Mutating a nanobody against an antirestriction protein

The target is an antirestriction protein from an unclassified Aliivibrio, or possibly one domain of it: MFHKMAPTAYLILESNIYNFASKYIKDYDGGSWNFEEIEDVWYAYPHIGECVLFNPNNYFEETVDEKIAGLAITMYTYNQLAWHYHGTNNVLCEFFIDRYYTLREHCNSAEIFRFLD

The starting binder is a nanobody, numbered sequentially along its chain: QVQLQESGGGLVQAGGSLRLSCAASGSLNSINGMGWYRQAPGKEREFVATILSLGGTLYADSVKGRFTISRDNAKNTVYLQMNSLKPEDTAVYYCAVTFIRSVDTVTLDDYWGQGTQVTVSS

All structures and outcomes here come from computer prediction, and none has been checked by experiment.

The first trial makes two mutations in the binder, L54→M in CDR2 and D104→K in CDR3. It ranks far lower than the starting design, our baseline, and yields no reliable model of the complex. L54 normally lies against target E14, Y18 and W33, while D104 hydrogen bonds to target H84. Methionine is more flexible than leucine and lysine reverses the charge, so either could disturb its site.

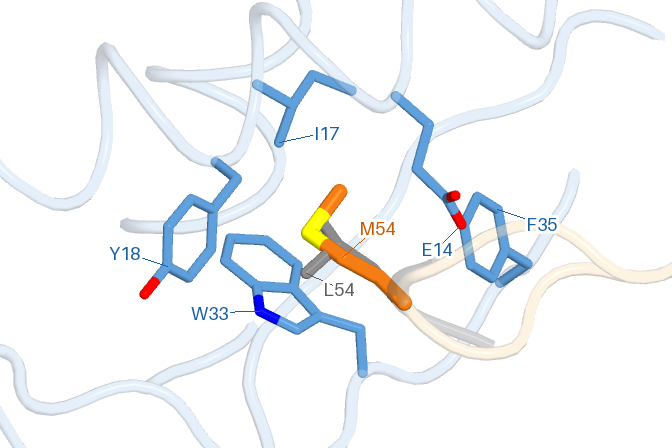
L54→M near target E14, Y18 and W33, with the old side chain gray, the new one orange and target residues blue. The close-ups each come from a single predicted structure, whose polar contacts are dashed; the text counts only contacts that most of the models share.

Trial 2 pairs G33→D in CDR1 with L58→S in CDR2. Predicted affinity falls sharply, with no dependable binding arrangement. G33 only grazes target L11, whereas L58 rests on target P7 and Y10. The pair puts a charge beside a hydrophobic residue and removes a nonpolar contact, both plausible costs.

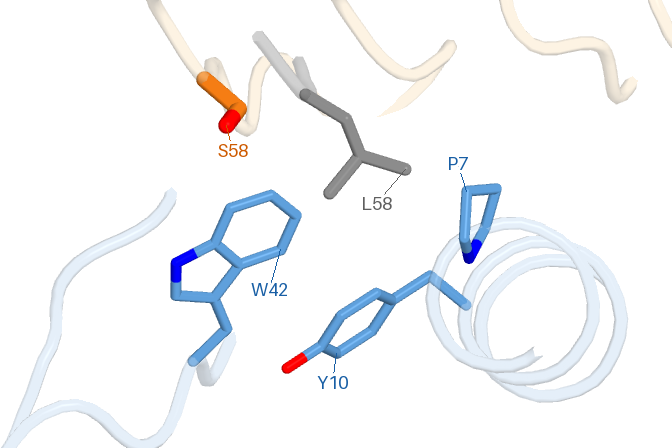
L58→S with target P7, Y10 and W42.

In trial 3, G55→Y and G56→S replace two adjacent CDR2 glycines. The variant scores far below the baseline and cannot be placed with confidence. G55 lightly brushes target E14 and F35, and the G56 backbone hydrogen bonds to that glutamate. The new side chains may crowd the loop or change its shape.

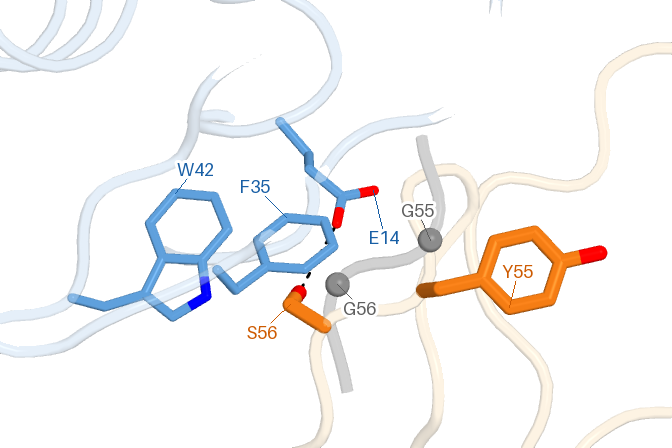
G55→Y and G56→S with target E14, F35 and W42.

Trial 4 combines L52→W, G56→T and I100→Q. The modelled interaction gets much weaker, and its geometry is uncertain. In the baseline, L52 of CDR2 meets target Y10, L11, E14 and W42, and I100 of CDR3 covers target L11 and I12. Tryptophan may be too bulky, glutamine too polar, or threonine awkward for the backbone bond at 56.

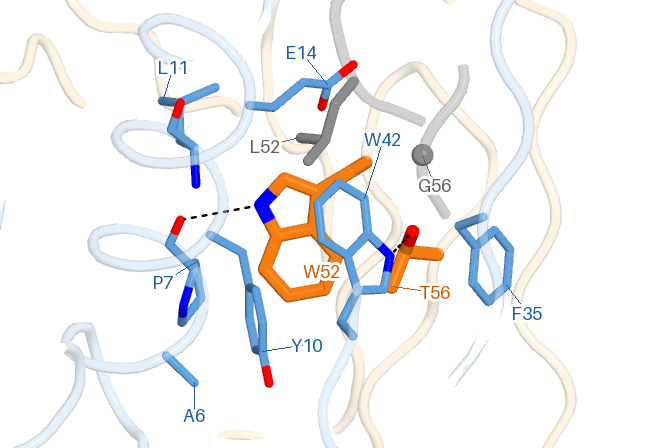
L52→W and G56→T with target Y10, L11, E14 and W42.

Trial 5 tries G56→L with L108→I in CDR3. Predicted affinity rises, and this becomes the baseline. Where glycine offered a backbone hydrogen bond to target E14, leucine reaches target Y10, F35 and W42, aromatic residues from a helix and the neighboring strands. Meanwhile, position 108 moves from target T8 to K4, and binder T98 gains a hydrogen bond to that lysine. Covering the aromatic rings with a nonpolar side chain is a likely source of the gain, although the two mutations are not tested separately.

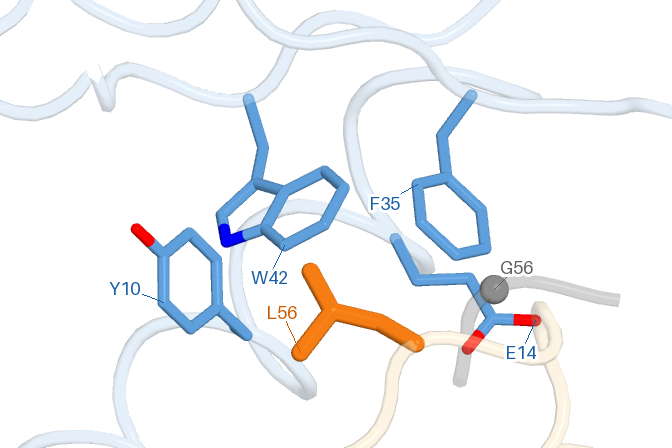
G56→L with target Y10, E14, F35 and W42.

Trial 6 introduces L54→V and L58→P. The pair is predicted to destabilize the complex severely, leaving no trustworthy structure. Valine is shorter than leucine and may not span the distance to target Y18 and W33. Proline restricts the backbone at a position that had been touching target A6 and P7.

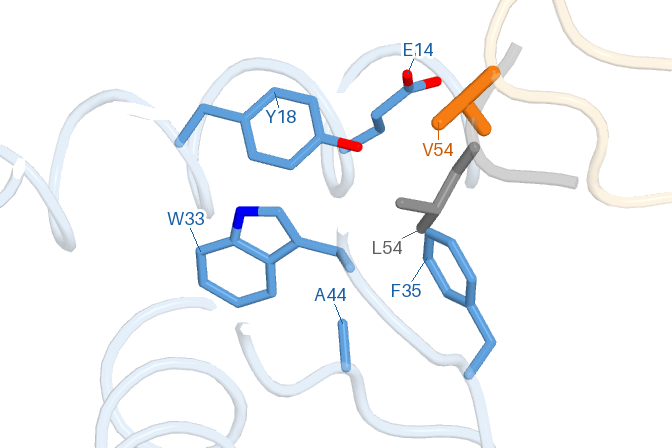
L54→V with target E14, Y18 and W33.

Trial 7 changes all three loops with G33→W, S53→Y and I100→K. It ranks far lower, without a credible bound position. Tyrosine replaces a small serine that hydrogen bonds to target E14, and tryptophan adds bulk near target L11. Lysine brings a charge to where I100 lay on target T8, L11 and I12, a largely nonpolar surface with little to compensate it.

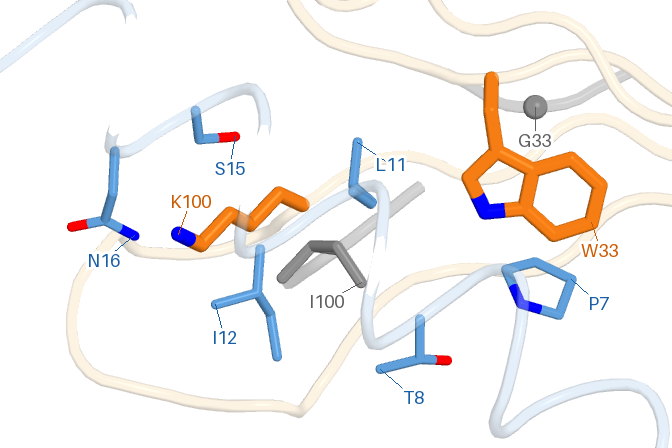
G33→W and I100→K with target T8, L11 and I12.

With N32→V, L54→K and D104→H, trial 8 scores far below the baseline, and the model cannot settle on a complex. N32 in CDR1 had only slight contact with target L11. The more obvious risks are placing a charged lysine in leucine's site by target Y18 and W33, and altering the hydrogen bond from D104 to target H84.

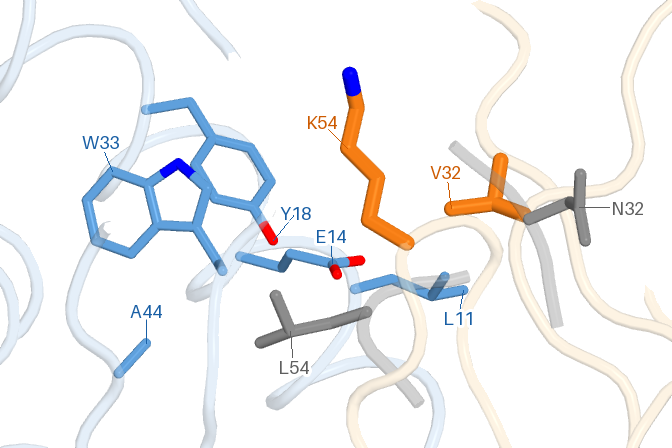
N32→V and L54→K with target L11, E14, Y18 and W33.

Trial 9 makes L52→S and G55→L, and predicted affinity falls steeply. Serine exchanges leucine's contacts with target P7, Y10 and L11 for a hydrogen bond to target E14, while L55 finds no lasting partner. Binder I31 also leaves target E14 and S15, and binder I100 leaves target T8. Other contacts form, so this exchange does not clearly explain the size of the drop.

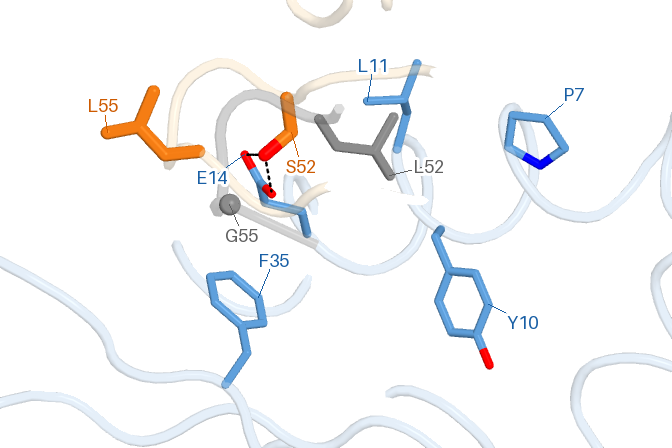
L52→S and G55→L with target P7, Y10, L11, E14 and F35.

Trial 10 tests G33→R and G55→N. The modelled interaction is essentially unchanged, so the baseline stays. Arginine lies along target P7 and L11 and hydrogen bonds to the P7 backbone, while N55, like glycine, only skims target F35. However, binder T98 and D110 lose their hydrogen bond and salt bridge to target K4. Gains and losses may cancel, but the model evidently has room for a long side chain at 33.

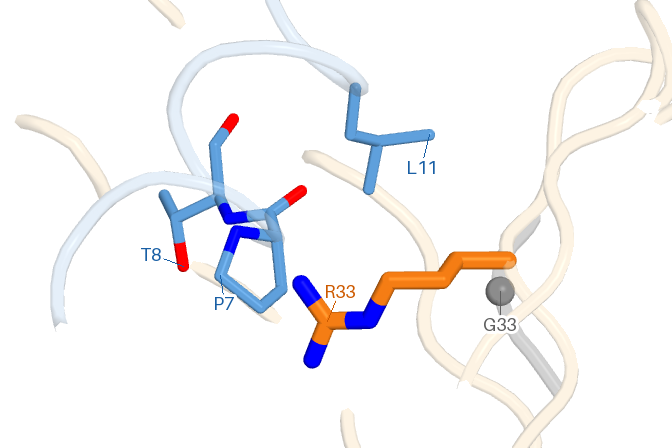
G33→R with target P7, T8 and L11.

Trial 11, L52→M with V103→F in CDR3, ranks lower. Both residues keep their contacts, with methionine adding target E14 and phenylalanine adding target S15. Elsewhere, binder I31, L58 and T98 lose touch with target E14, A6 and K4, respectively. The substitutions may shift their neighbors, so that extra local contact comes at a cost to the wider interface.

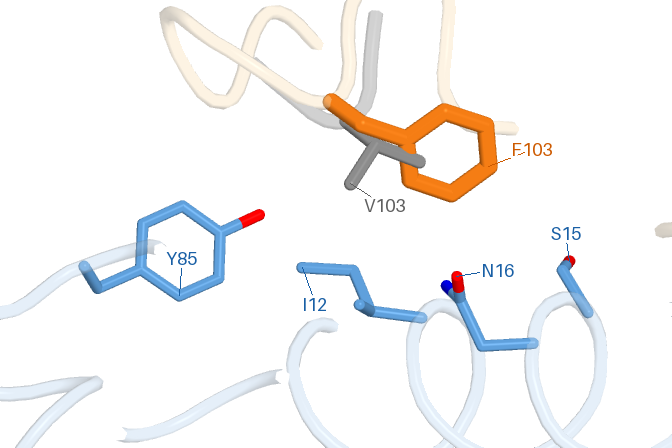
V103→F with target I12, S15 and Y85.

Trial 12 makes L52→G and I108→L, the latter restoring the starting residue. The modelled interaction gets stronger, and both mutations enter the baseline. Glycine gives up leucine's packing on target P7, Y10 and L11, and L108 returns from target K4 to T8. Nearby, binder L54 now also reaches target I17 and F35, and the binder's G55 backbone hydrogen bonds to target E14. Removing the side chain at 52 may let CDR2 seat more closely, though the reversion at 108 could contribute too.

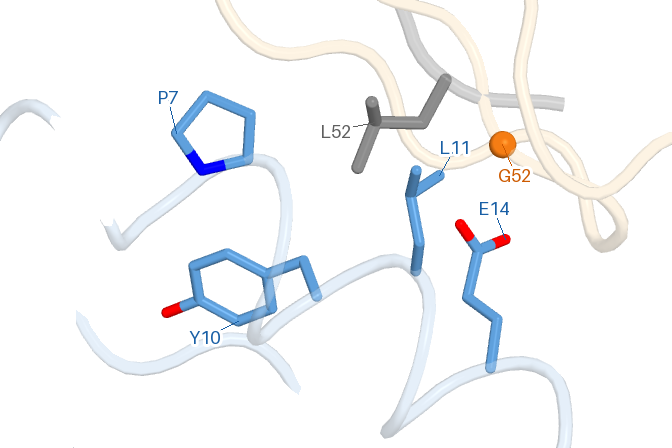
L52→G with target P7, Y10, L11 and E14.

Trial 13 alters CDR3 with I100→L, T107→R and D110→T. It scores above the baseline and replaces it. I100 had covered target L11 and I12, but leucine just grazes target S15, and neither 107 nor 110 holds a steady contact before or after. The gains appear elsewhere: binder N32 and S53 hydrogen bond to target S15, and binder T105 forms a backbone hydrogen bond with target N16, while the one from binder V103 to target Y85 is lost. This suggests an indirect adjustment of the loops, which cannot be assigned to one mutation.

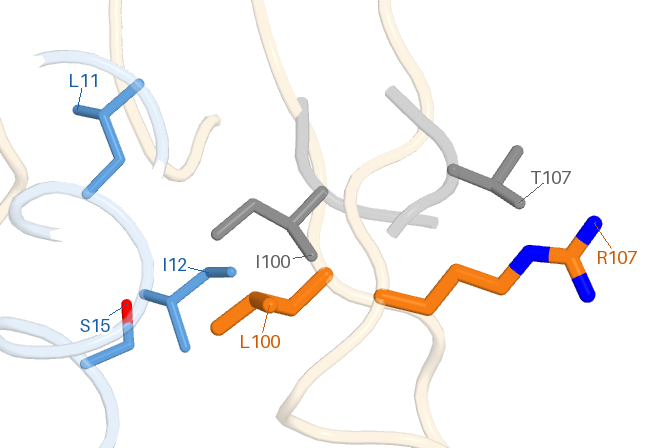
I100→L and T107→R with target L11, I12 and S15.

In trial 14, L54→F and L56→R are predicted to destabilize the complex greatly. The binder shifts on the target, and both new residues lose target F35. Arginine forms a salt bridge with target E14, but the backbone bonds from positions 54, 55 and 56 to that glutamate disappear, as do the bonds from binder N32 and S53 to target S15. One charge pair seems a poor substitute for this network.

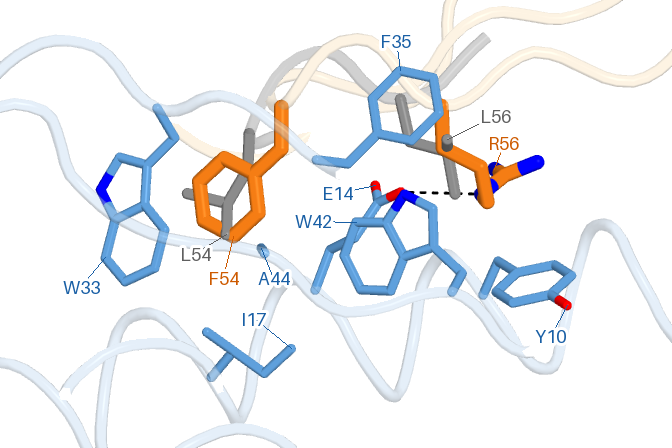
L54→F and L56→R with target Y10, E14, W33, F35 and W42.

Trial 15 changes the same positions with L54→M and L56→E. It ranks far lower, and no convincing complex emerges. Glutamate puts a negative charge where leucine lay among target Y10, F35 and W42, close to the target's own acidic E14. Repulsion and the cost of burying a charge are plausible, though methionine may share the blame.

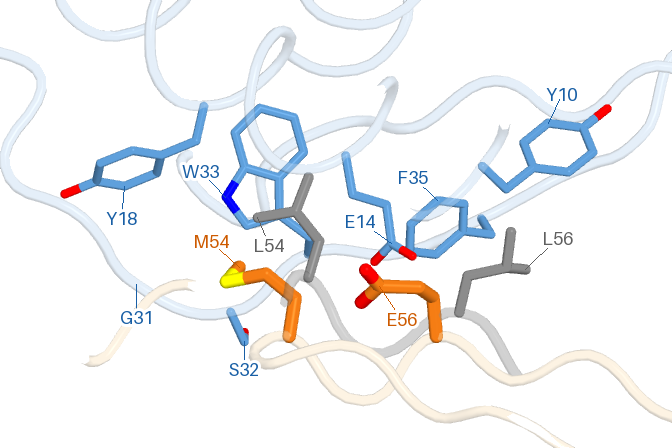
L54→M and L56→E near target Y10, E14, W33 and F35, with the variant laid onto the earlier design's pose.

Trial 16 makes two conservative mutations, L56→M and L100→V. Predicted affinity falls by a wide margin. Methionine keeps leucine's contacts, and valine picks up target L11. Yet binder N32 and S53 lose their hydrogen bonds to target S15, and binder L54 loses target F35. The S15 bonds arrived with the mutations that included L100, so they may depend on its shape, but M56 could also be responsible.

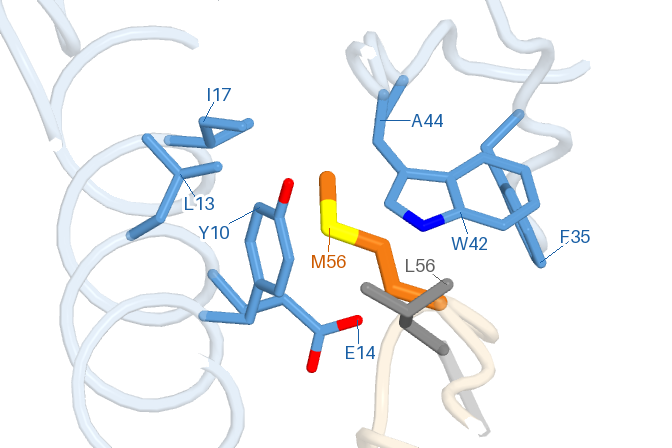
L56→M with target Y10, E14, F35 and W42.

For trial 17, the mutations are G52→A and L54→Q. The modelled interaction becomes far weaker, with no well-defined binding mode. Alanine adds a methyl group near target L11 and E14, where the loop may now have little room. Glutamine puts a polar amide into the hydrophobic site formed by target I17, Y18, W33 and F35.

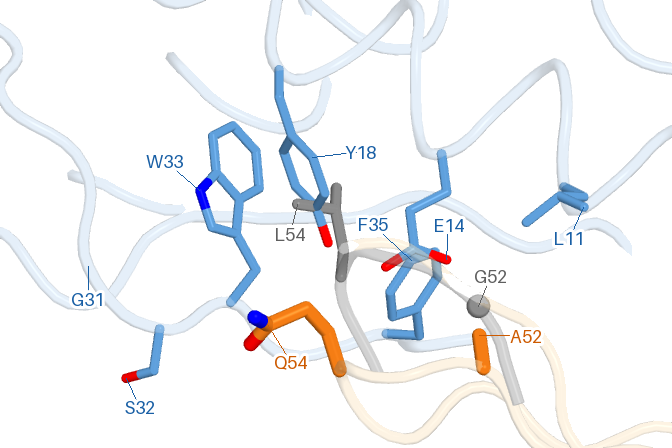
G52→A and L54→Q with target L11, E14, Y18, W33 and F35.

Trial 18 brings together N32→L, G33→D and L58→F. This variant scores far below the baseline, and its placement is unreliable. Leucine cannot make the side-chain hydrogen bond that asparagine offers target S15. Aspartate again sets a charge near target L11, and phenylalanine may fit poorly where L58 meets target Y10.

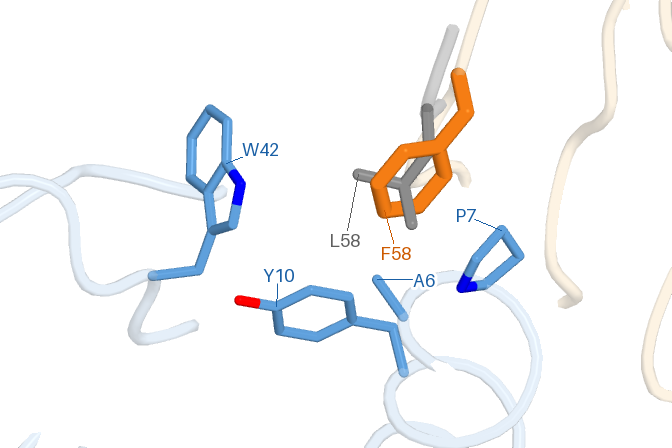
L58→F with target P7, Y10 and W42.

Trial 19 applies L56→G and V106→A. Predicted affinity drops heavily, and the complex is no longer modelled with confidence. Glycine removes the side chain covering target Y10, F35 and W42, while alanine shortens the CDR3 residue resting on target H84. Losing nonpolar contact at two separate sites is a reasonable explanation.

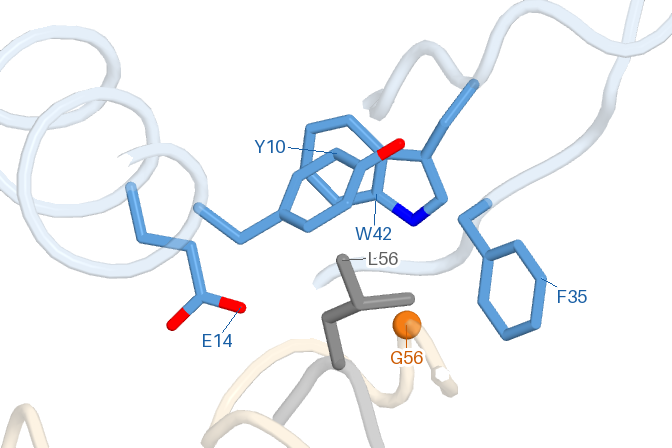
L56→G with target Y10, E14, F35 and W42.

The best design overall is that of trial 13, which carries L52→G, G56→L, I100→L, T107→R and D110→T. It ranks far higher than the starting design, and its interface is predicted with confidence.

Its sequence is: QVQLQESGGGLVQAGGSLRLSCAASGSLNSINGMGWYRQAPGKEREFVATIGSLGLTLYADSVKGRFTISRDNAKNTVYLQMNSLKPEDTAVYYCAVTFLRSVDTVRLDTYWGQGTQVTVSS

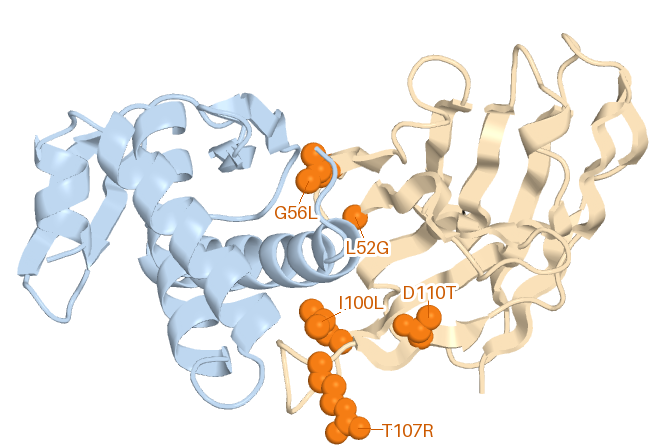
The final complex, with the target pale blue, the binder pale orange and side chains that differ from the start as orange spheres.

For this target, the predictions favor a CDR2 loop with two leucines: L54 against target I17, Y18, W33 and F35, and L56 against target Y10, F35 and W42. The binder's backbone from 53 to 56 hydrogen bonds to target E14, an arrangement seen with glycine at 52. Small polar side chains at binder N32, S53 and T105 engage target S15 and N16. Nonpolar binder residues complete the interface, with framework F47 on target F2 and P7, L58 on target Y10, V106 by target H84 and Y85, and L108 on target T8, L11 and I12.

The predictions argue against charged or polar side chains at binder positions 54 and 56, against replacing L58, and against losing the hydrogen bonds to target E14 and S15. Even hydrophobic substitutes for the leucines at 54 and 56 appear only in variants that rank much lower. Since every trial changes several residues, these preferences are inferences from combinations, and together they favor a close fit of the whole loop over extra contacts at any one position.